# Designing a minibinder along a strand of SsgA

A tryptophan sits between a glutamate and a valine on one strand of SsgA, a sporulation and cell division protein from actinomycetes. The starting design, a 63-residue minibinder, pairs its third strand with this stretch and lays a helix across the neighbouring surface.

Target sequence: MKLHMPALVGTVQLQVAAEYSTAEPFAVTLTFPTEPVEAEWVLSRELLNEALNTGTAGIGDVRITARGDLVVLALSTPDGKGVAIFRRDALAAFVSLTYLMVPAGAESDVLDWSAAAEMFPGVSFG

Starting binder: MDYYVLTFERKEEGDIPYYTSRAEYFDADGNLLSKRESLGERDLDKALHTAFASLRHLIEKNQ

Modelled complex:
């Protein structure tokens, strides 16, 4: 599943691609159309959902804060720090669609370790 | 020859461990062409799965 939604980064509005795949049931990907290389971020679906439901969530290099009708995503990387501001309703709708595809608690039932196993033969994943 | 780098790190915030990963694709001259980063995952098995999925994603995307 892939949707586009606007995000504010500094003073610039970008169209961010939000993706969810049942092959990665615990994760959401946000792609920012930056130069020279797009910024592709894989985030915990559970963290994003927690922030939307409780107001804030994160650990270490990621902080997600829902304030009123906005969600503030703060990310830290070796390349630098960034803040993106999303509409709360757009992110909430996206996350709700991911839970229709794979309900909370059902993620392990759809998780496919075969891709990782193919890359590293002889390693078991559970 | 083009090459890939997968970086996987265990970090801590207070007493709480978490994991980050970065998959990067470089051309033969060492220019970064594509990357995919994972942040804020507390579960080792999920973090490893995401790291390998990110590397696979870059390999398939840049074929």

Every structure here is computed, and every effect on binding reflects a prediction model's rating of the interface rather than a measurement. Each mutant is made from the current lead, the best design so far, and compared with it. Edits always refer to the binder.

## The paired strand and the helix beside it

The first mutant, p.Glu37Leu, is more likely to bind than the start, by the model, and becomes the current lead. Either residue at this third-strand position makes backbone hydrogen bonds with target Glu40 and Val42 and rests against target Trp41. Glutamate, however, brings a negative charge close to target Asp79. Leucine probably helps by removing that repulsion while offering the tryptophan a nonpolar neighbour.

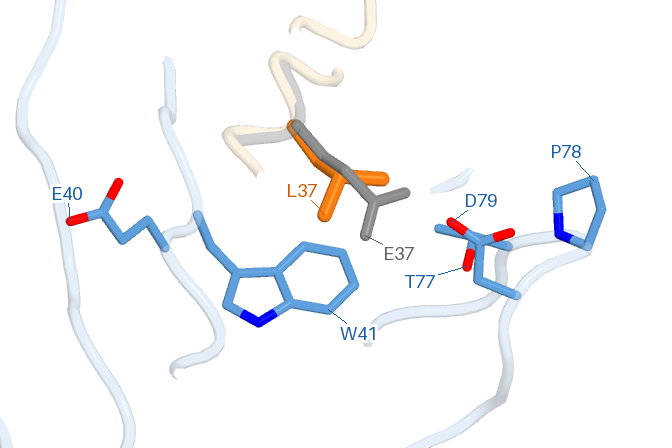
The edit p.Glu37Leu, with the old side chain in gray, the new one in orange, and target residues including Trp41 and Asp79 in blue. Dashes in these pictures mark polar contacts in a single prediction; the text counts only contacts that most of the models share.

In the helix, p.Leu55Ile with p.Lys61Asn gives a predicted loss. Binder Leu55 leans on target Met119 and binder Lys61 forms a salt bridge with target Glu40, whereas neither replacement keeps a regular partner. Either missing interaction could account for the drop.

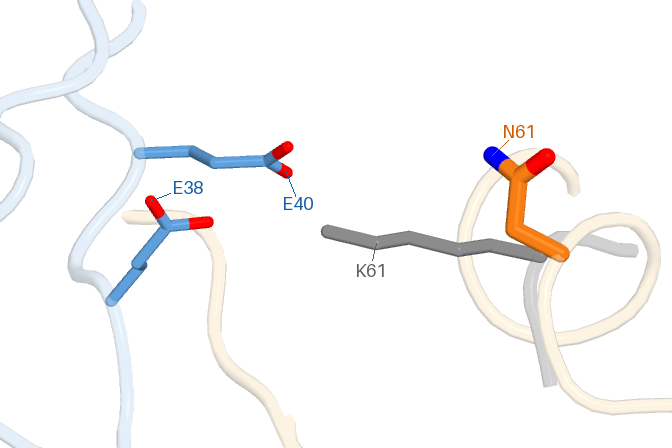
The edit p.Lys61Asn, with target Glu38 and Glu40.

## Around the target's tryptophan

Combining p.Glu9Arg, p.Ile16Val, p.Leu37Glu and p.Thr50Val makes a poorer predicted binder. The negative charge returns beside target Asp79, and the shorter Val16 on the binder's second strand loses contact with target Ile59. Binder Val50 settles against target Val42, while position 9 stays out of the interface. The restored repulsion is a plausible cause, though these edits cannot be separated.

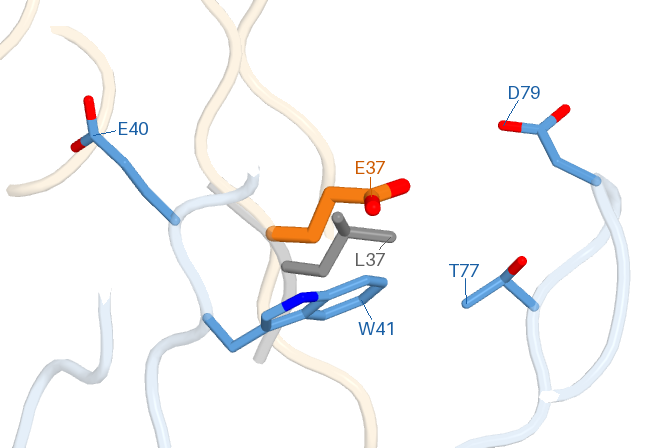
The edit p.Leu37Glu, with target Trp41, Thr77 and Asp79.

With p.Leu37Arg alone, predicted affinity decreases. Arginine preserves the strand pairing and the contact with target Trp41, and it even reaches target Thr77 and forms a salt bridge with target Asp79. These contacts do not explain the loss. Perhaps the bridge fails to repay the cost of immobilising a long, charged side chain and stripping away its water.

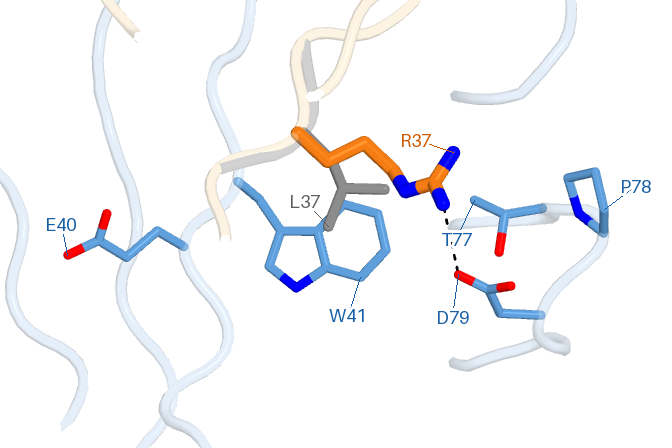
The edit p.Leu37Arg, with target Trp41, Thr77 and Asp79.

The pair p.Glu9Arg and p.Leu37Glu scores below the current lead. Position 9, on the binder's first strand, has no lasting target contact before or after, while binder Glu37 again lies near target Asp79. A loss thus appears even without the edits at positions 16 and 50, strengthening the case against glutamate here.

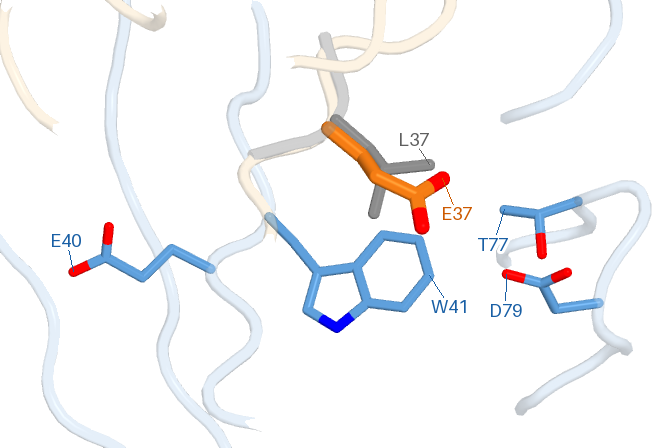
The edit p.Leu37Glu, with target Glu40, Trp41 and Asp79.

A mutant carrying p.Pro17Glu and p.Leu37Asn is less likely to bind, by the model. Neither residue at position 17, on the binder's second strand, engages the target. Asparagine retains the backbone bonds and still meets target Trp41, but its polar amide may suit the ring less well than leucine does. Removing the proline could also matter.

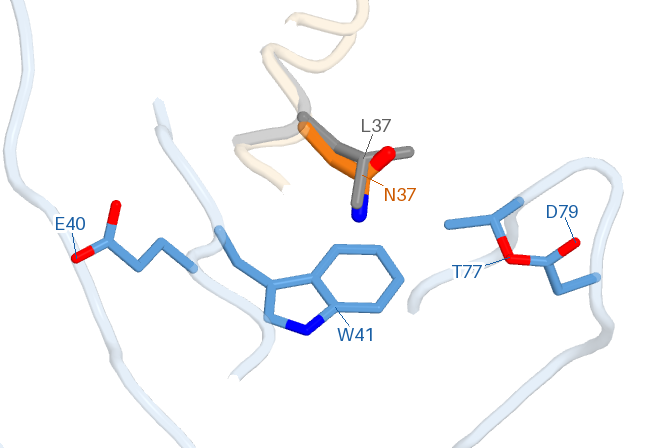
The edit p.Leu37Asn, with target Glu40, Trp41 and Asp79.

## Along the third strand and the helix

The edit p.Ser38Ala leaves predicted affinity about the same and is not kept. Serine and alanine both sit against target Val42, which suggests that the serine hydroxyl contributes little at this strand position.

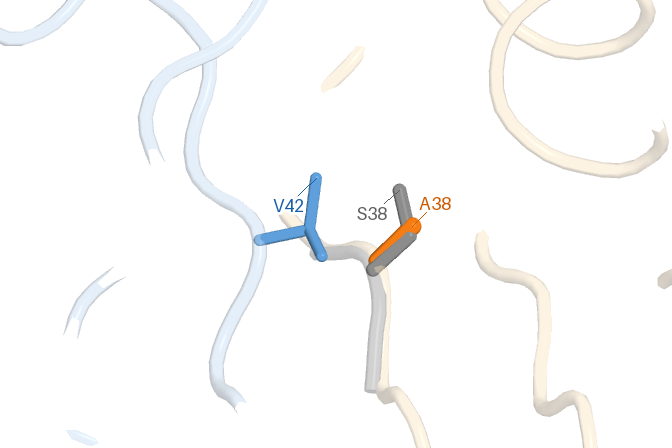
The edit p.Ser38Ala, with target Val42.

Earlier in the same strand, p.Ser34Gly scores about level with the current lead, which stays in place. Serine only grazes target Val37, and glycine merely brushes target Val37 and Glu38. There seems to be little side-chain interaction to lose.

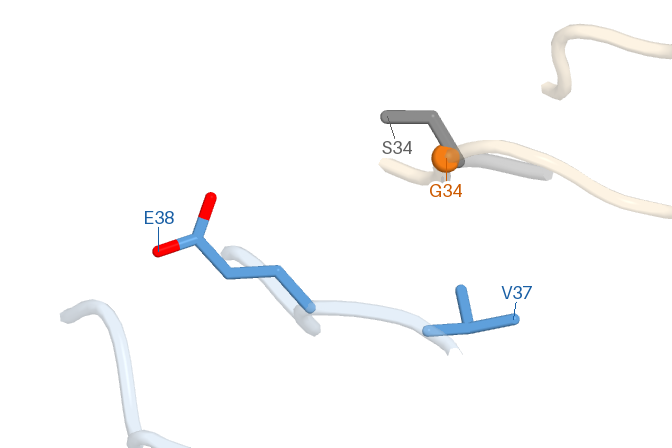
The edit p.Ser34Gly, with target Val37 and Glu38.

The helix edit p.Ser54Gln brings a predicted loss. Serine lies just within reach of target Glu24 and Val42, while the longer glutamine makes fuller contact with that valine. The contacts offer no clear reason for the decline.

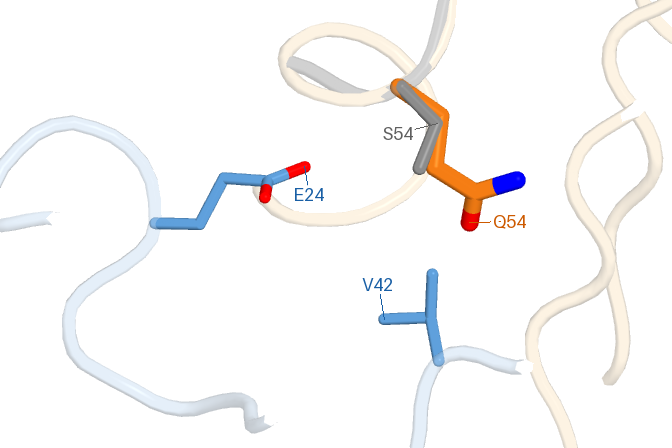
The edit p.Ser54Gln, with target Glu24 and Val42.

Back on the third strand, p.Leu39Lys yields a poorer predicted binder. Leucine nestles among target Trp41, Leu43 and Thr77. Lysine keeps the tryptophan contact and the backbone bond to target Val42, but trades the other partners for target Val62 and a salt bridge with target Asp61. As at binder position 37, a charge pair appears to be a poor substitute for leucine's nonpolar packing.

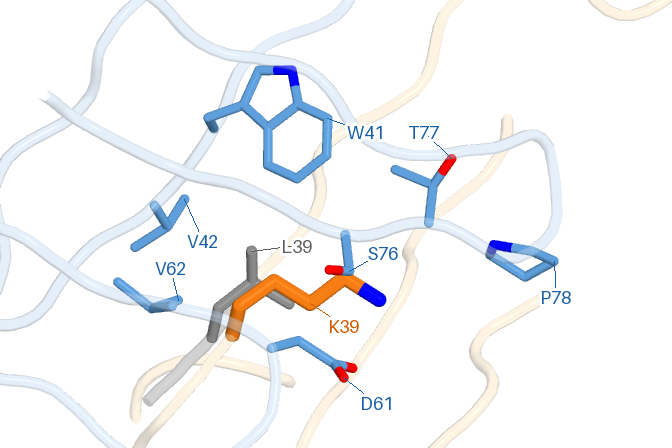
The edit p.Leu39Lys, with target Trp41, Asp61, Val62 and Thr77.

Together, p.Gly40Leu and p.Arg56Ala score far below the current lead. In the loop after the binder's third strand, leucine presses against target Gly58, Ile59 and Val62, where glycine makes only glancing contact with the surface. Nearby, binder Ser38 loses target Val42, and in the helix Ala56 gives up arginine's contact with target Ala115. The loop may need glycine's small size or backbone freedom, but the helix edit could share the blame.

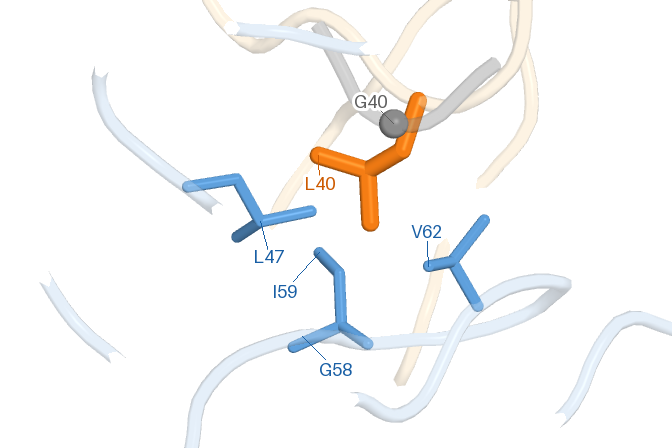
The edit p.Gly40Leu, with target Leu47, Gly58, Ile59 and Val62.

With p.Thr20Tyr and p.Arg56Asp, predicted binding is essentially unchanged, and neither edit is carried forward. Tyrosine reaches from the second strand to target Thr77, whereas threonine only skims target Asp61. Aspartate maintains the contact with target Ala115. Unless the edits offset each other, binder Arg56 is dispensable, which casts more suspicion on the previous mutant's glycine edit.

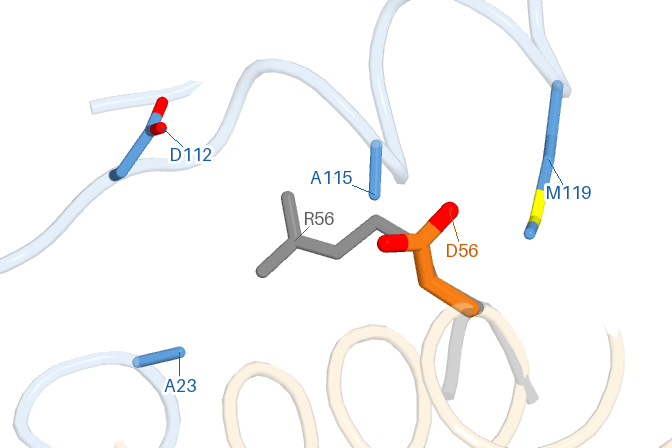
The edit p.Arg56Asp, with target Asp112, Ala115 and Met119.

Pairing p.Ser38Val with p.Leu55Phe produces a predicted gain, and both edits enter the current lead. Valine takes over serine's contact with target Val42, while phenylalanine loses leucine's hold on target Met119 without finding a consistent replacement. Valine favors strands and suits a nonpolar neighbour, making it a plausible contributor, but neither edit is tested alone.

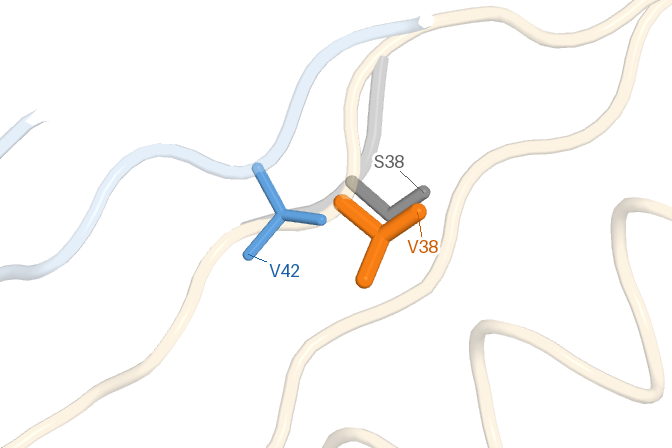
The edit p.Ser38Val, with target Val42.

After p.Leu39Pro and p.Lys61Leu, predicted affinity decreases sharply. Proline touches the same target side chains as leucine but has no backbone NH to donate. The hydrogen bond with target Val42 gives way to one with target Asp61, and binder Lys35 loses its backbone pairing with target Glu38. The helix edit also removes salt bridges to target Glu38 and Glu40, so both disrupted pairing and lost attraction may count.

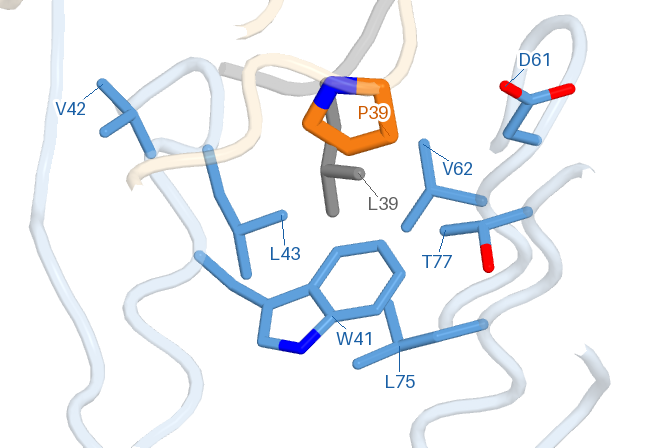
The edit p.Leu39Pro, with target Trp41, Val42, Leu43 and Asp61.

## The connecting loop and the helix face

The mutant with p.Glu13Asp and p.Glu41Phe is far more likely to bind, by the model, and takes over as the current lead. On the first strand, aspartate keeps glutamate's contact with target Ile59 and its hydrogen bond to the backbone of target Gly60, and now also rests against that glycine. In the loop, phenylalanine lies against target Phe26 and Ser44, where glutamate hardly engages the surface. Binder Leu39 gains a backbone bond with target Ser44, too. Aromatic packing and longer strand pairing could explain the gain, though each edit's share is unknown.

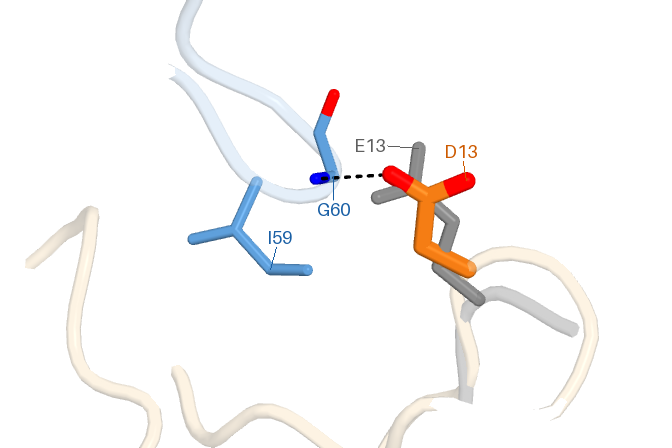
The edit p.Glu13Asp, with target Ile59 and Gly60.

Making p.Leu37Val, p.Val38Glu, p.Phe41Leu and p.Arg42Leu at once causes a large predicted loss. The strand positions keep their partners, although binder Glu38 now sets a charge against nonpolar target Val42. In the binder's loop, Leu41 lacks the contact with target Phe26, and Leu42 still touches target Ile59 but cannot form arginine's salt bridge with target Glu50. Several of these changes may add up.

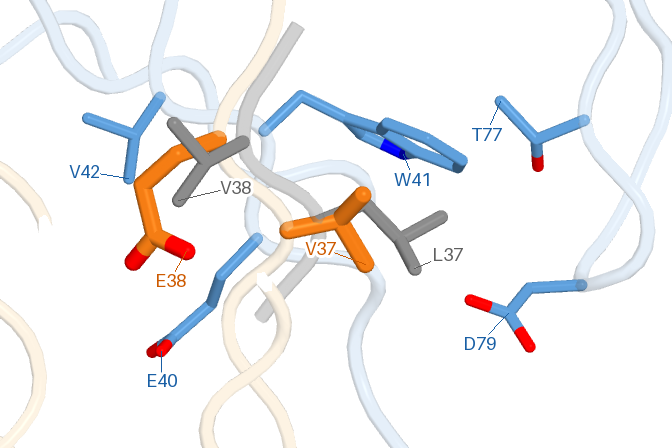
The edits p.Leu37Val and p.Val38Glu, with target Glu40, Trp41 and Val42.

Along the helix, p.His49Ile, p.Phe52Ile, p.Arg56Val and p.His57Lys together score above the current lead and are kept. Binder Ile49 retains histidine's contact with target Leu111 and adds target Phe26 and Trp113. The other edited positions, which had no persistent partners in the preceding lead, all find some. Ile52 meets target Trp113, Val56 fits against target Ala115, Ala116 and Met119, and Lys57 forms salt bridges with target Glu19 and Glu24. Binder Phe55 now reaches target Phe120 as well. As a set, the edits seem to match a nonpolar patch with an acidic border.

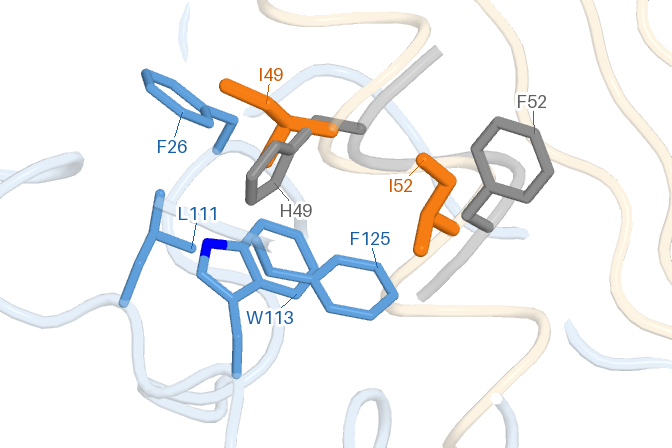
The edits p.His49Ile and p.Phe52Ile, with target Phe26, Leu111, Trp113 and Phe125.

## What SsgA wants from a binder

That last mutant is the best design overall. It is a far better predicted binder than the start, and its interface is modelled with confidence. It carries p.Glu13Asp, p.Glu37Leu, p.Ser38Val, p.Glu41Phe, p.His49Ile, p.Phe52Ile, p.Leu55Phe, p.Arg56Val and p.His57Lys.

Final binder: MDYYVLTFERKEDGDIPYYTSRAEYFDADGNLLSKRLVLGFRDLDKALITAIASFVKLIEKNQ

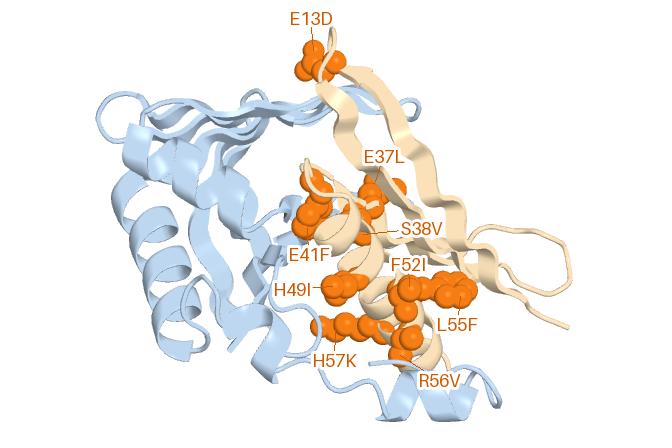
The final complex, with the target in pale blue, the binder in pale orange, and side chains that differ from the start as orange spheres.

The predictions favor a binder strand that pairs with the target backbone from Glu38 to Ser44 and has a nonpolar centre, with leucines at binder positions 37 and 39 against target Trp41 and a compact, uncharged residue such as valine at 38. In the following loop, the favored combination is glycine at 40, phenylalanine at 41 against target Phe26, and arginine at 42 facing target Glu50.

On the helix, the model prefers nonpolar side chains at 49, 52, 55 and 56, covering the patch around target Trp113, Met119 and Phe120, with lysines at 57 and 61 meeting target glutamates. On the first strand, binder Asp13 holds the backbone of target Gly60. These loop, helix and first-strand preferences come from grouped edits, so they are best read as combinations.

The predictions argue against proline in the paired strand and bulk at binder position 40, although each is tried only alongside another edit. Most directly, they disfavor charged side chains at binder positions 37 and 39, even those that form a salt bridge.